# Nanobody design against ribosomal protein uS8

The target was small ribosomal subunit protein uS8 from a Chlamydiota bacterium.

Target sequence: MTVSDPIADLIVRIKNGIAAEHKYVDCPLSKQKVAILAVLKELGFINDYVVNEELRLVRVYLRYAAKLFVVSHDARSPCLS

Starting nanobody, numbered sequentially along the chain: QVQLVESGGGSVQAGGSLRLSCAASGNTSNIRIMGWFRQGPGKEREGVASIIRRSGSTYYTDSVKGRFTISQDNAKNTIYLQMNSLKPEDTAMYFCAGLQLSRGSGNEYYLSMYWGRGTQVTVSS

A model of the two together, with the target as the first chain:
Amino acid sequence: MTVSDPIADLIVRIKNGIAAEHKYVDCPLSKQKVAILAVLKELGFINDYVVNEELRLVRVYLRYAAKLFVVSHDARSPCLS
Amino acid sequence: QVQLVESGGGSVQAGGSLRLSCAASGNTSNIRIMGWFRQGPGKEREGVASIIRRSGSTYYTDSVKGRFTISQDNAKNTIYLQMNSLKPEDTAMYFCAGLQLSRGSGNEYYLSMYWGRGTQVTVSS
């Protein structure tokens, strides 16, 4: 099943992969994720991505030739609790 | 800096419609992806809809396909969520989010996620 395909899920996976110094991270395949990854590759934020239709995943090859900072900014998050 | 401000939330009876707006201000030229998220009572935050600003490509979670439409007005740096055929299950705090892709001095790249404060949508039966 297509689980939530939020921008945040992809970004968190990239952030965690960079923090762990992984060569790549895998994400569940979705058209939206591929479209976002195409933008990231075009702008130089990642090295590449490879779709695996059989396994229903996309592999994102992380870029370390540049300093990539992954930052989350809250606008005074309302108290959700 | 980027600031996202949602508006358009409110209370409506099941079957009704609402239109949410999210205005982006500040350094908005590098916001490449924007979207809507929601968090219902006792639930985790989930993605609802997103749009890639350059291409106009859209994505929707299955539970809202055919009922919700995301759109953008780039001249106003604003995205919208038209919500039709609302159900009580759509009751949630709705958040706007934006992904900014910017390059700093030297060889620095910033992948920055911004969130709005949210707007409440309540759908009564």

All structures and binding effects here are model predictions, and experiments might show something different.

1. Y110G, in CDR3, made the modelled interaction much weaker than in the starting design, the first incumbent. The tyrosine had lain against target F69, and with glycine the nanobody could not be placed reliably. Losing the ring and loosening the backbone probably both counted, since the residues on either side hydrogen-bonded to a target strand.

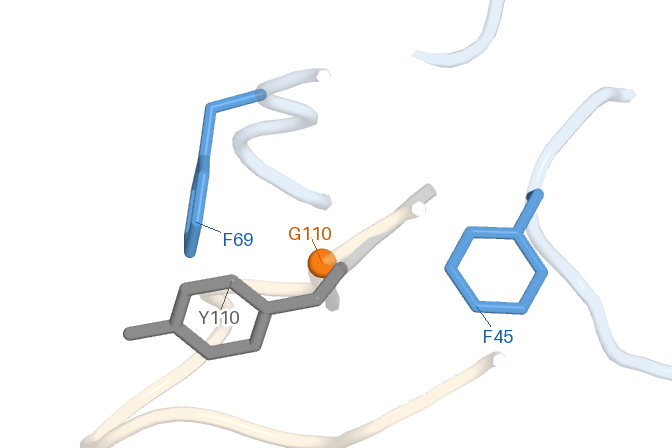
Y110G beside target F45 and F69, with the old side chain in gray, the new one in orange and target residues in blue. Here and below, any dashes link polar atoms that lie close in one sampled model; the description keeps to bonds found in a majority of the models.

2. S102K, also in CDR3, scored below the incumbent and left the binding mode uncertain. The serine had only grazed target F45. A long, charged side chain may sit poorly by that hydrophobic residue, though so slight a contact explains little.

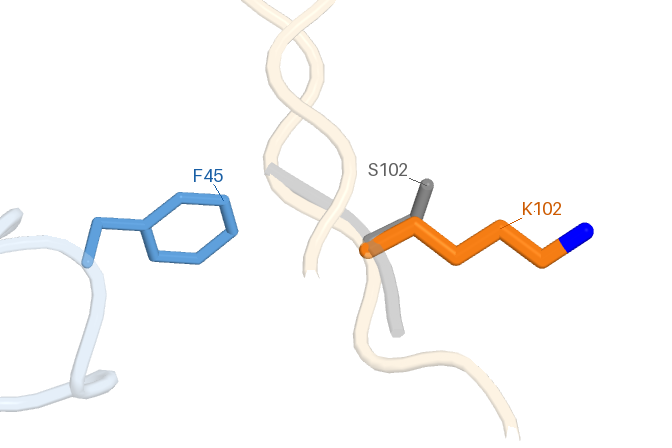
S102K beside target F45.

3. R54H/Y59R/Y109M was expected to hurt binding. In CDR2, R54 had formed a salt bridge with target E42, and Y59 had rested on target Q32. In CDR3, Y109 had covered target G44, F45, A66 and L68. No dependable pose emerged, and the loss could not be assigned to any one replacement.

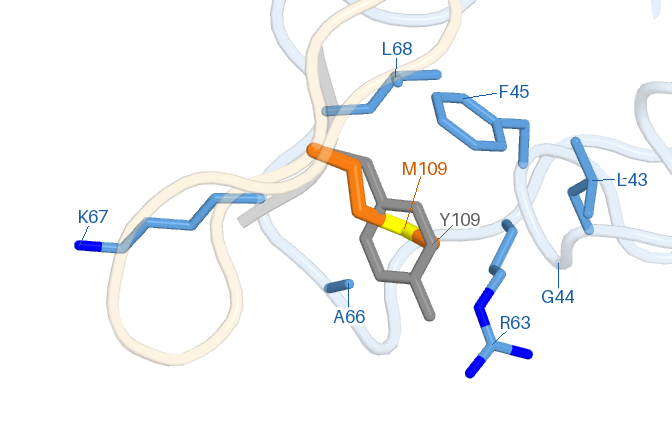
Y109M with target L43, G44, F45, A66 and L68.

4. S112P scored far below the incumbent, without a convincing complex. The serine hardly reached target V71 and H73, but its CDR3 neighbours L111 and M113 paired their backbones with target F69, V71 and H73. Proline lacks an amide hydrogen and restricts the backbone, so it plausibly disrupted this strand pairing.

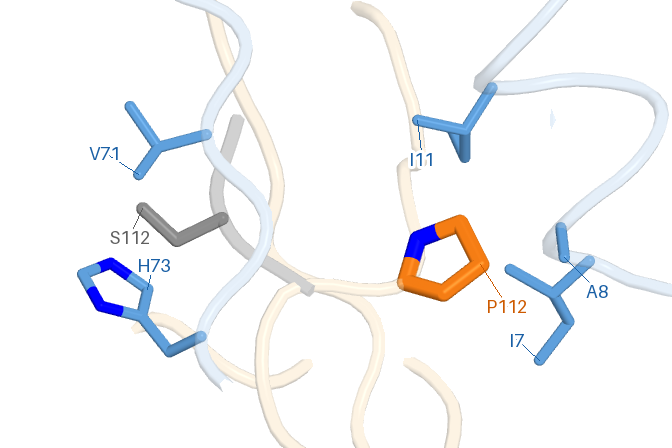
S112P overlaid on the incumbent's pose, near target V71 and H73.

5. With M34A/L101F/Y110F, the modelled interaction got weaker. Position 34 in CDR1 had no consistent contact with the target before or after. In CDR3, F101 kept the leucine's contacts with target L40, L43 and F45 and added V39, while F110 still met target F69. These contacts did not explain the decline, although shortening M34 might have affected the nanobody's own packing.

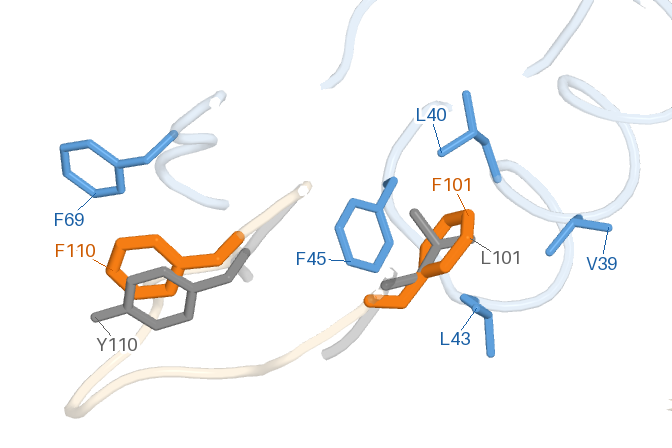
L101F and Y110F with target V39, L40, L43, F45 and F69.

6. Y59K was expected to hurt binding badly, and its pose was unresolved. A flexible, charged chain replaced the flat CDR2 ring that had rested on target Q32. It may have offered a poorer packing surface, and a positive charge could also be unwelcome near target K31 and K33.

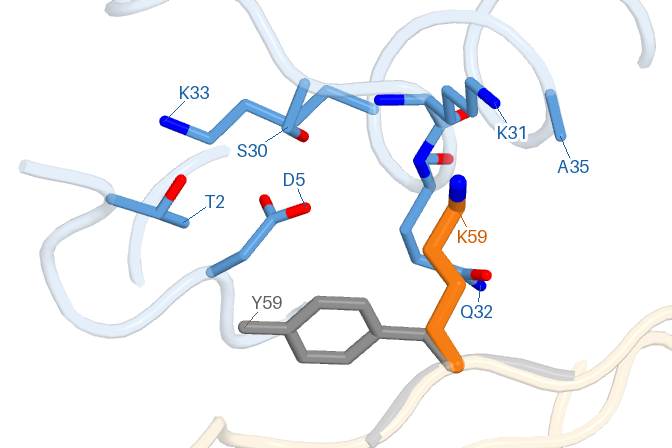
Y59K overlaid on the incumbent's pose, near target K31, Q32 and K33.

7. Y59L also scored below the incumbent, though less severely than the lysine. It too gave no reliable complex, so charge could not be the whole explanation at this position. The contact with target Q32 seemed to benefit from tyrosine's broad ring, which leucine could not reproduce.

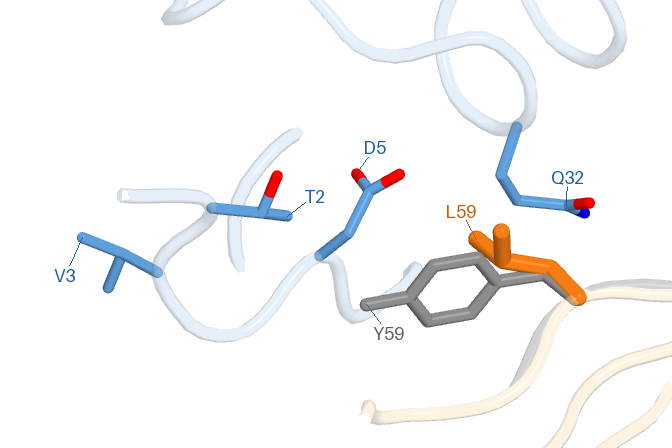
Y59L overlaid on the incumbent's pose, near target D5 and Q32.

8. L99F, in CDR3, weakened the modelled interaction sharply. The leucine had packed against target I11, and the phenylalanine version found no settled position on the target. Both side chains are hydrophobic, which suggested that the larger, more rigid ring did not fit the space.

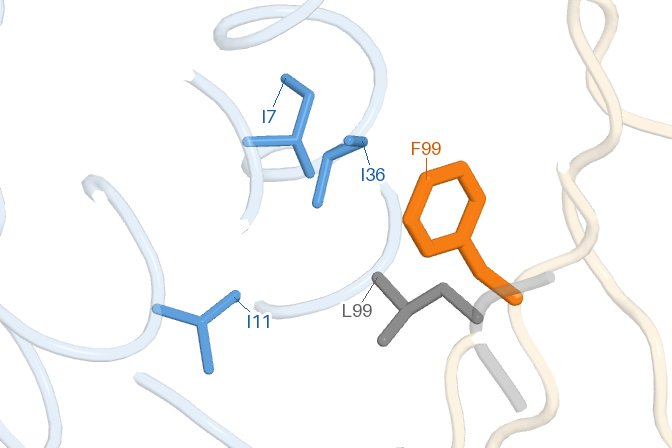
L99F with target I7, I11 and I36.

9. L101I scored far below the incumbent and could not be placed with any certainty. The leucine had reached from CDR3 into a hydrophobic patch of target L40, L43 and F45. Isoleucine has the same volume but branches next to the backbone. Shape was therefore the likelier problem, especially as the design carrying F101, which branches farther out, had kept these contacts.

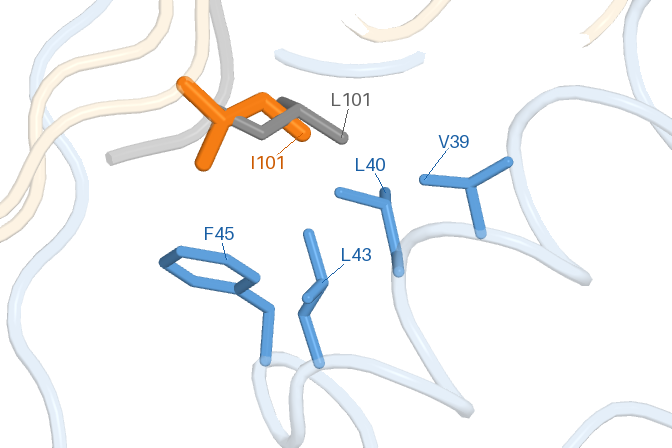
L101I with target V39, L40, L43 and F45.

10. S50R/T58I/Y59I, all in CDR2, was expected to hurt binding greatly, and no clear binding mode remained. S50 had hydrogen-bonded to target Q32 and Y59 had leaned on the same residue, while T58 made no lasting contact. Changing both partners of Q32 was a plausible cause, but the three effects could not be separated.

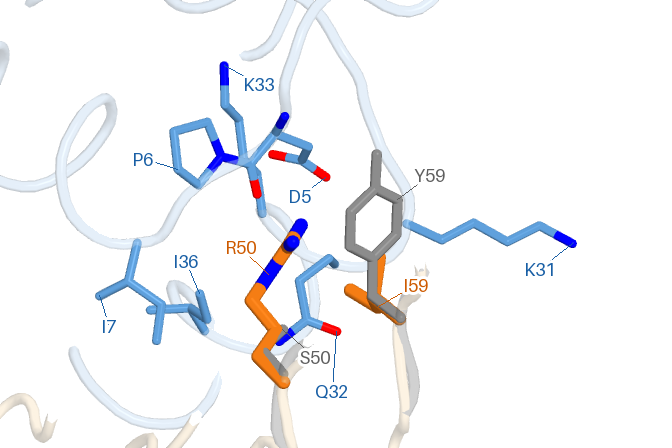
S50R and Y59I overlaid on the incumbent's pose, near target K31, Q32 and I36.

11. With S112Y, the modelled interaction became much weaker and the pose unreliable. Tyrosine can adopt a strand conformation, so the backbone argument for proline did not apply. The serine's faint contacts with target V71 and H73 gave little clue, but both replacements were consistent with a position that needs a small, unconstrained residue.

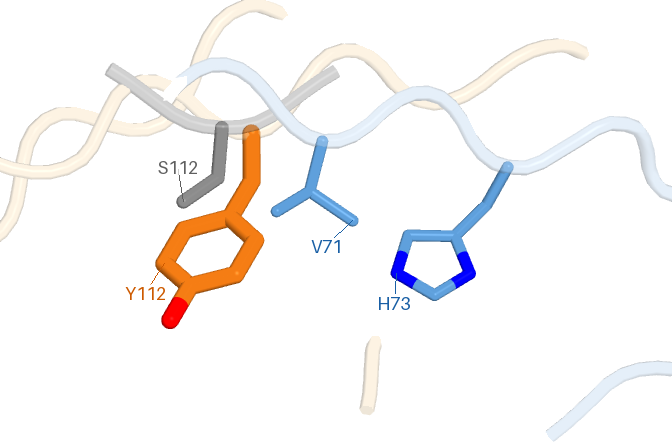
S112Y beside target V71 and H73.

12. Y109I scored well below the incumbent, with no trustworthy complex. The tyrosine had spread over target G44, F45, A66 and L68 while its backbone paired with target K67 and F69. A short side chain branched near the backbone probably lacked the reach to cover that surface.

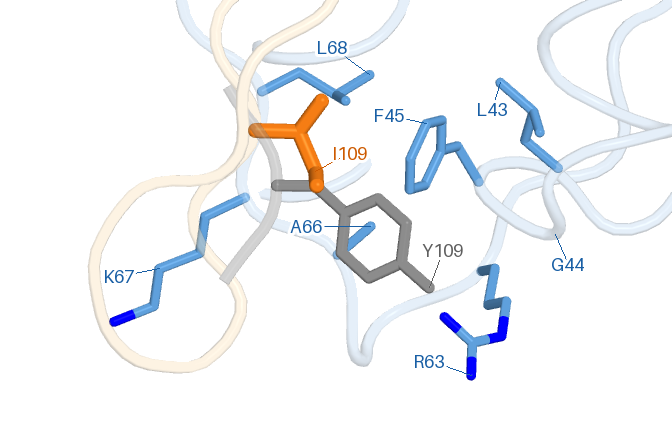
Y109I with target G44, F45, A66, K67 and L68.

13. R32F, in CDR1, was expected to hurt binding and left the placement in doubt. The arginine had packed against target L43, presumably through its aliphatic stem. A ring might seem a natural partner for leucine, and that lone contact did not explain why it fared worse.

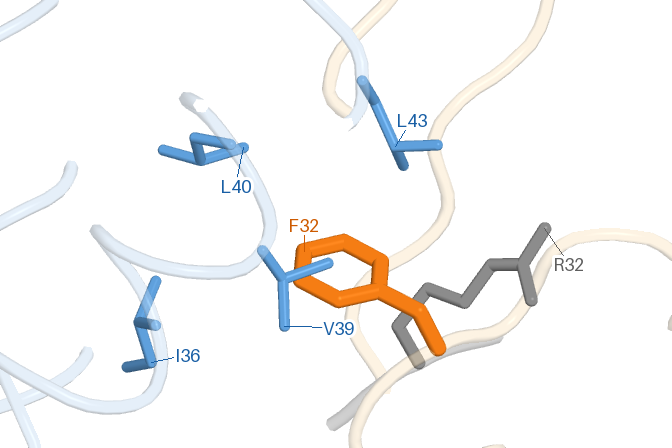
R32F with target I36, V39, L40 and L43.

14. L99F/L101I/Y114G made the modelled interaction far weaker, again without a credible pose. It changed the CDR3 side chains facing target I11, the patch around target F45, and target H73, respectively. The first two replacements had each been very damaging alone, so nothing could be concluded about the glycine.

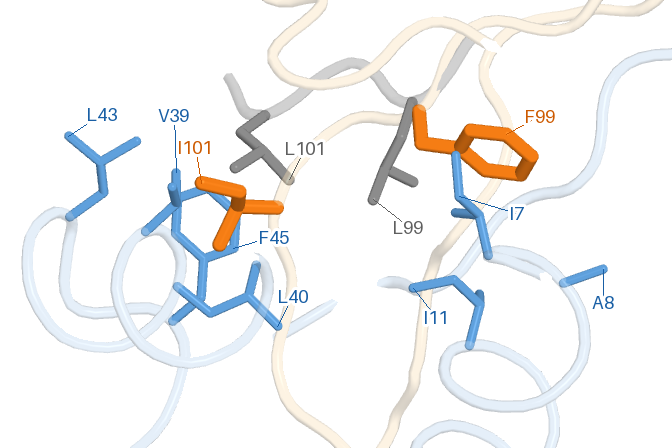
L99F and L101I overlaid on the incumbent's pose, near target I11, L40, L43 and F45.

15. I33Y/Y109R/L111F scored above the incumbent and took its place, in a shifted pose. In CDR1, Y33 kept the contact with target I36 and added A35. In CDR3, R109 gave up much of the tyrosine's packing and its backbone pairing, but stayed on target F45 and hydrogen-bonded to the backbone of target L43. F111 remained paired with target F69 and V71, kept L40 and F45, and exchanged I11 for V39, L43 and L68.

Elsewhere, binder Y59 moved from target Q32 to V34, framework F37 picked up target Q32, and binder D62 formed a salt bridge with target K31. Binder L101 lost target L40, and N107 lost its hydrogen bond to target A65. Fuller coverage of the hydrophobic helix face may have outweighed these losses, but no single replacement could be credited.

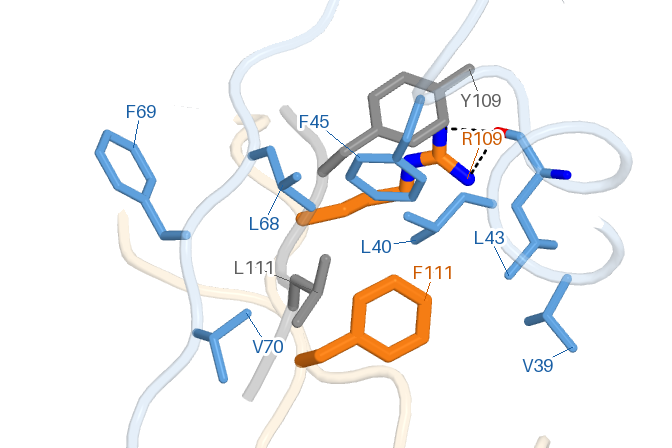
Y109R and L111F with target V39, L40, L43, F45, L68 and F69.

16. M113T, made on that new incumbent, strengthened the modelled interaction greatly and was kept. The CDR3 methionine had packed against target D5, I7, V70 and S72. Threonine preserved the backbone pairing with target V71 and H73, hydrogen-bonded to D5 and S72, and packed on I7 and A8. Its hydroxyl and methyl groups probably suited this half-polar site better, and threonine also favors strands.

Around it, binder Y33 gained target I7, N107 gained target A66, and L99 traded target I36 for I11. Binder E108 lost its packing and salt bridge with target K67.

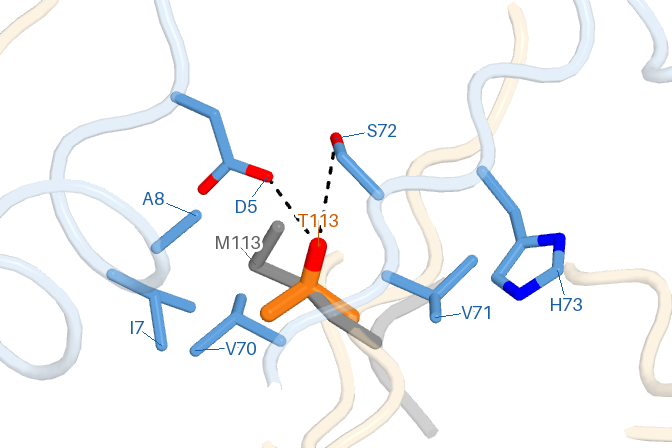
M113T with target D5, I7, A8, V71, S72 and H73.

The best design overall carried I33Y/Y109R/L111F/M113T. It scored far above the start and had a confidently predicted interface.

Final sequence: QVQLVESGGGSVQAGGSLRLSCAASGNTSNIRYMGWFRQGPGKEREGVASIIRRSGSTYYTDSVKGRFTISQDNAKNTIYLQMNSLKPEDTAMYFCAGLQLSRGSGNERYFSTYWGRGTQVTVSS

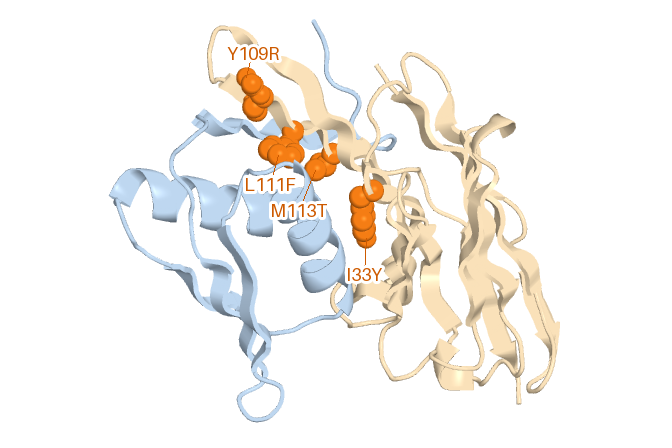
The final complex, with the target in pale blue, the nanobody in pale orange and the side chains that differ from the start as orange spheres.

The predictions favored, above all, a CDR3 lying as a strand along target K67 to A75. In the final model, binder N107, R109, F111, T113 and framework W115 all made backbone hydrogen bonds there. Along this strand, the favored side chains were a ring at 110 against target F69, the small serine at 112, and threonine at 113 to meet target D5 and S72. The last was the only gain traced to a single replacement.

The neighbouring hydrophobic surface favored well-fitted nonpolar groups: leucine at 99 on target I11, leucine at 101 on target F45, and phenylalanine at 111 among target I11, L40, F45 and L68. Tyrosines at 33 and 59 covered the helix around target A35, and position 109 accepted a long-reaching tyrosine or arginine. F111, Y33 and R109 were supported only as a set.

The replacements to avoid, judged singly on the starting design, were glycine at 110, proline or tyrosine at 112, isoleucine at 101 or 109, phenylalanine at 32 or 99, lysine at 102, and lysine or leucine at 59.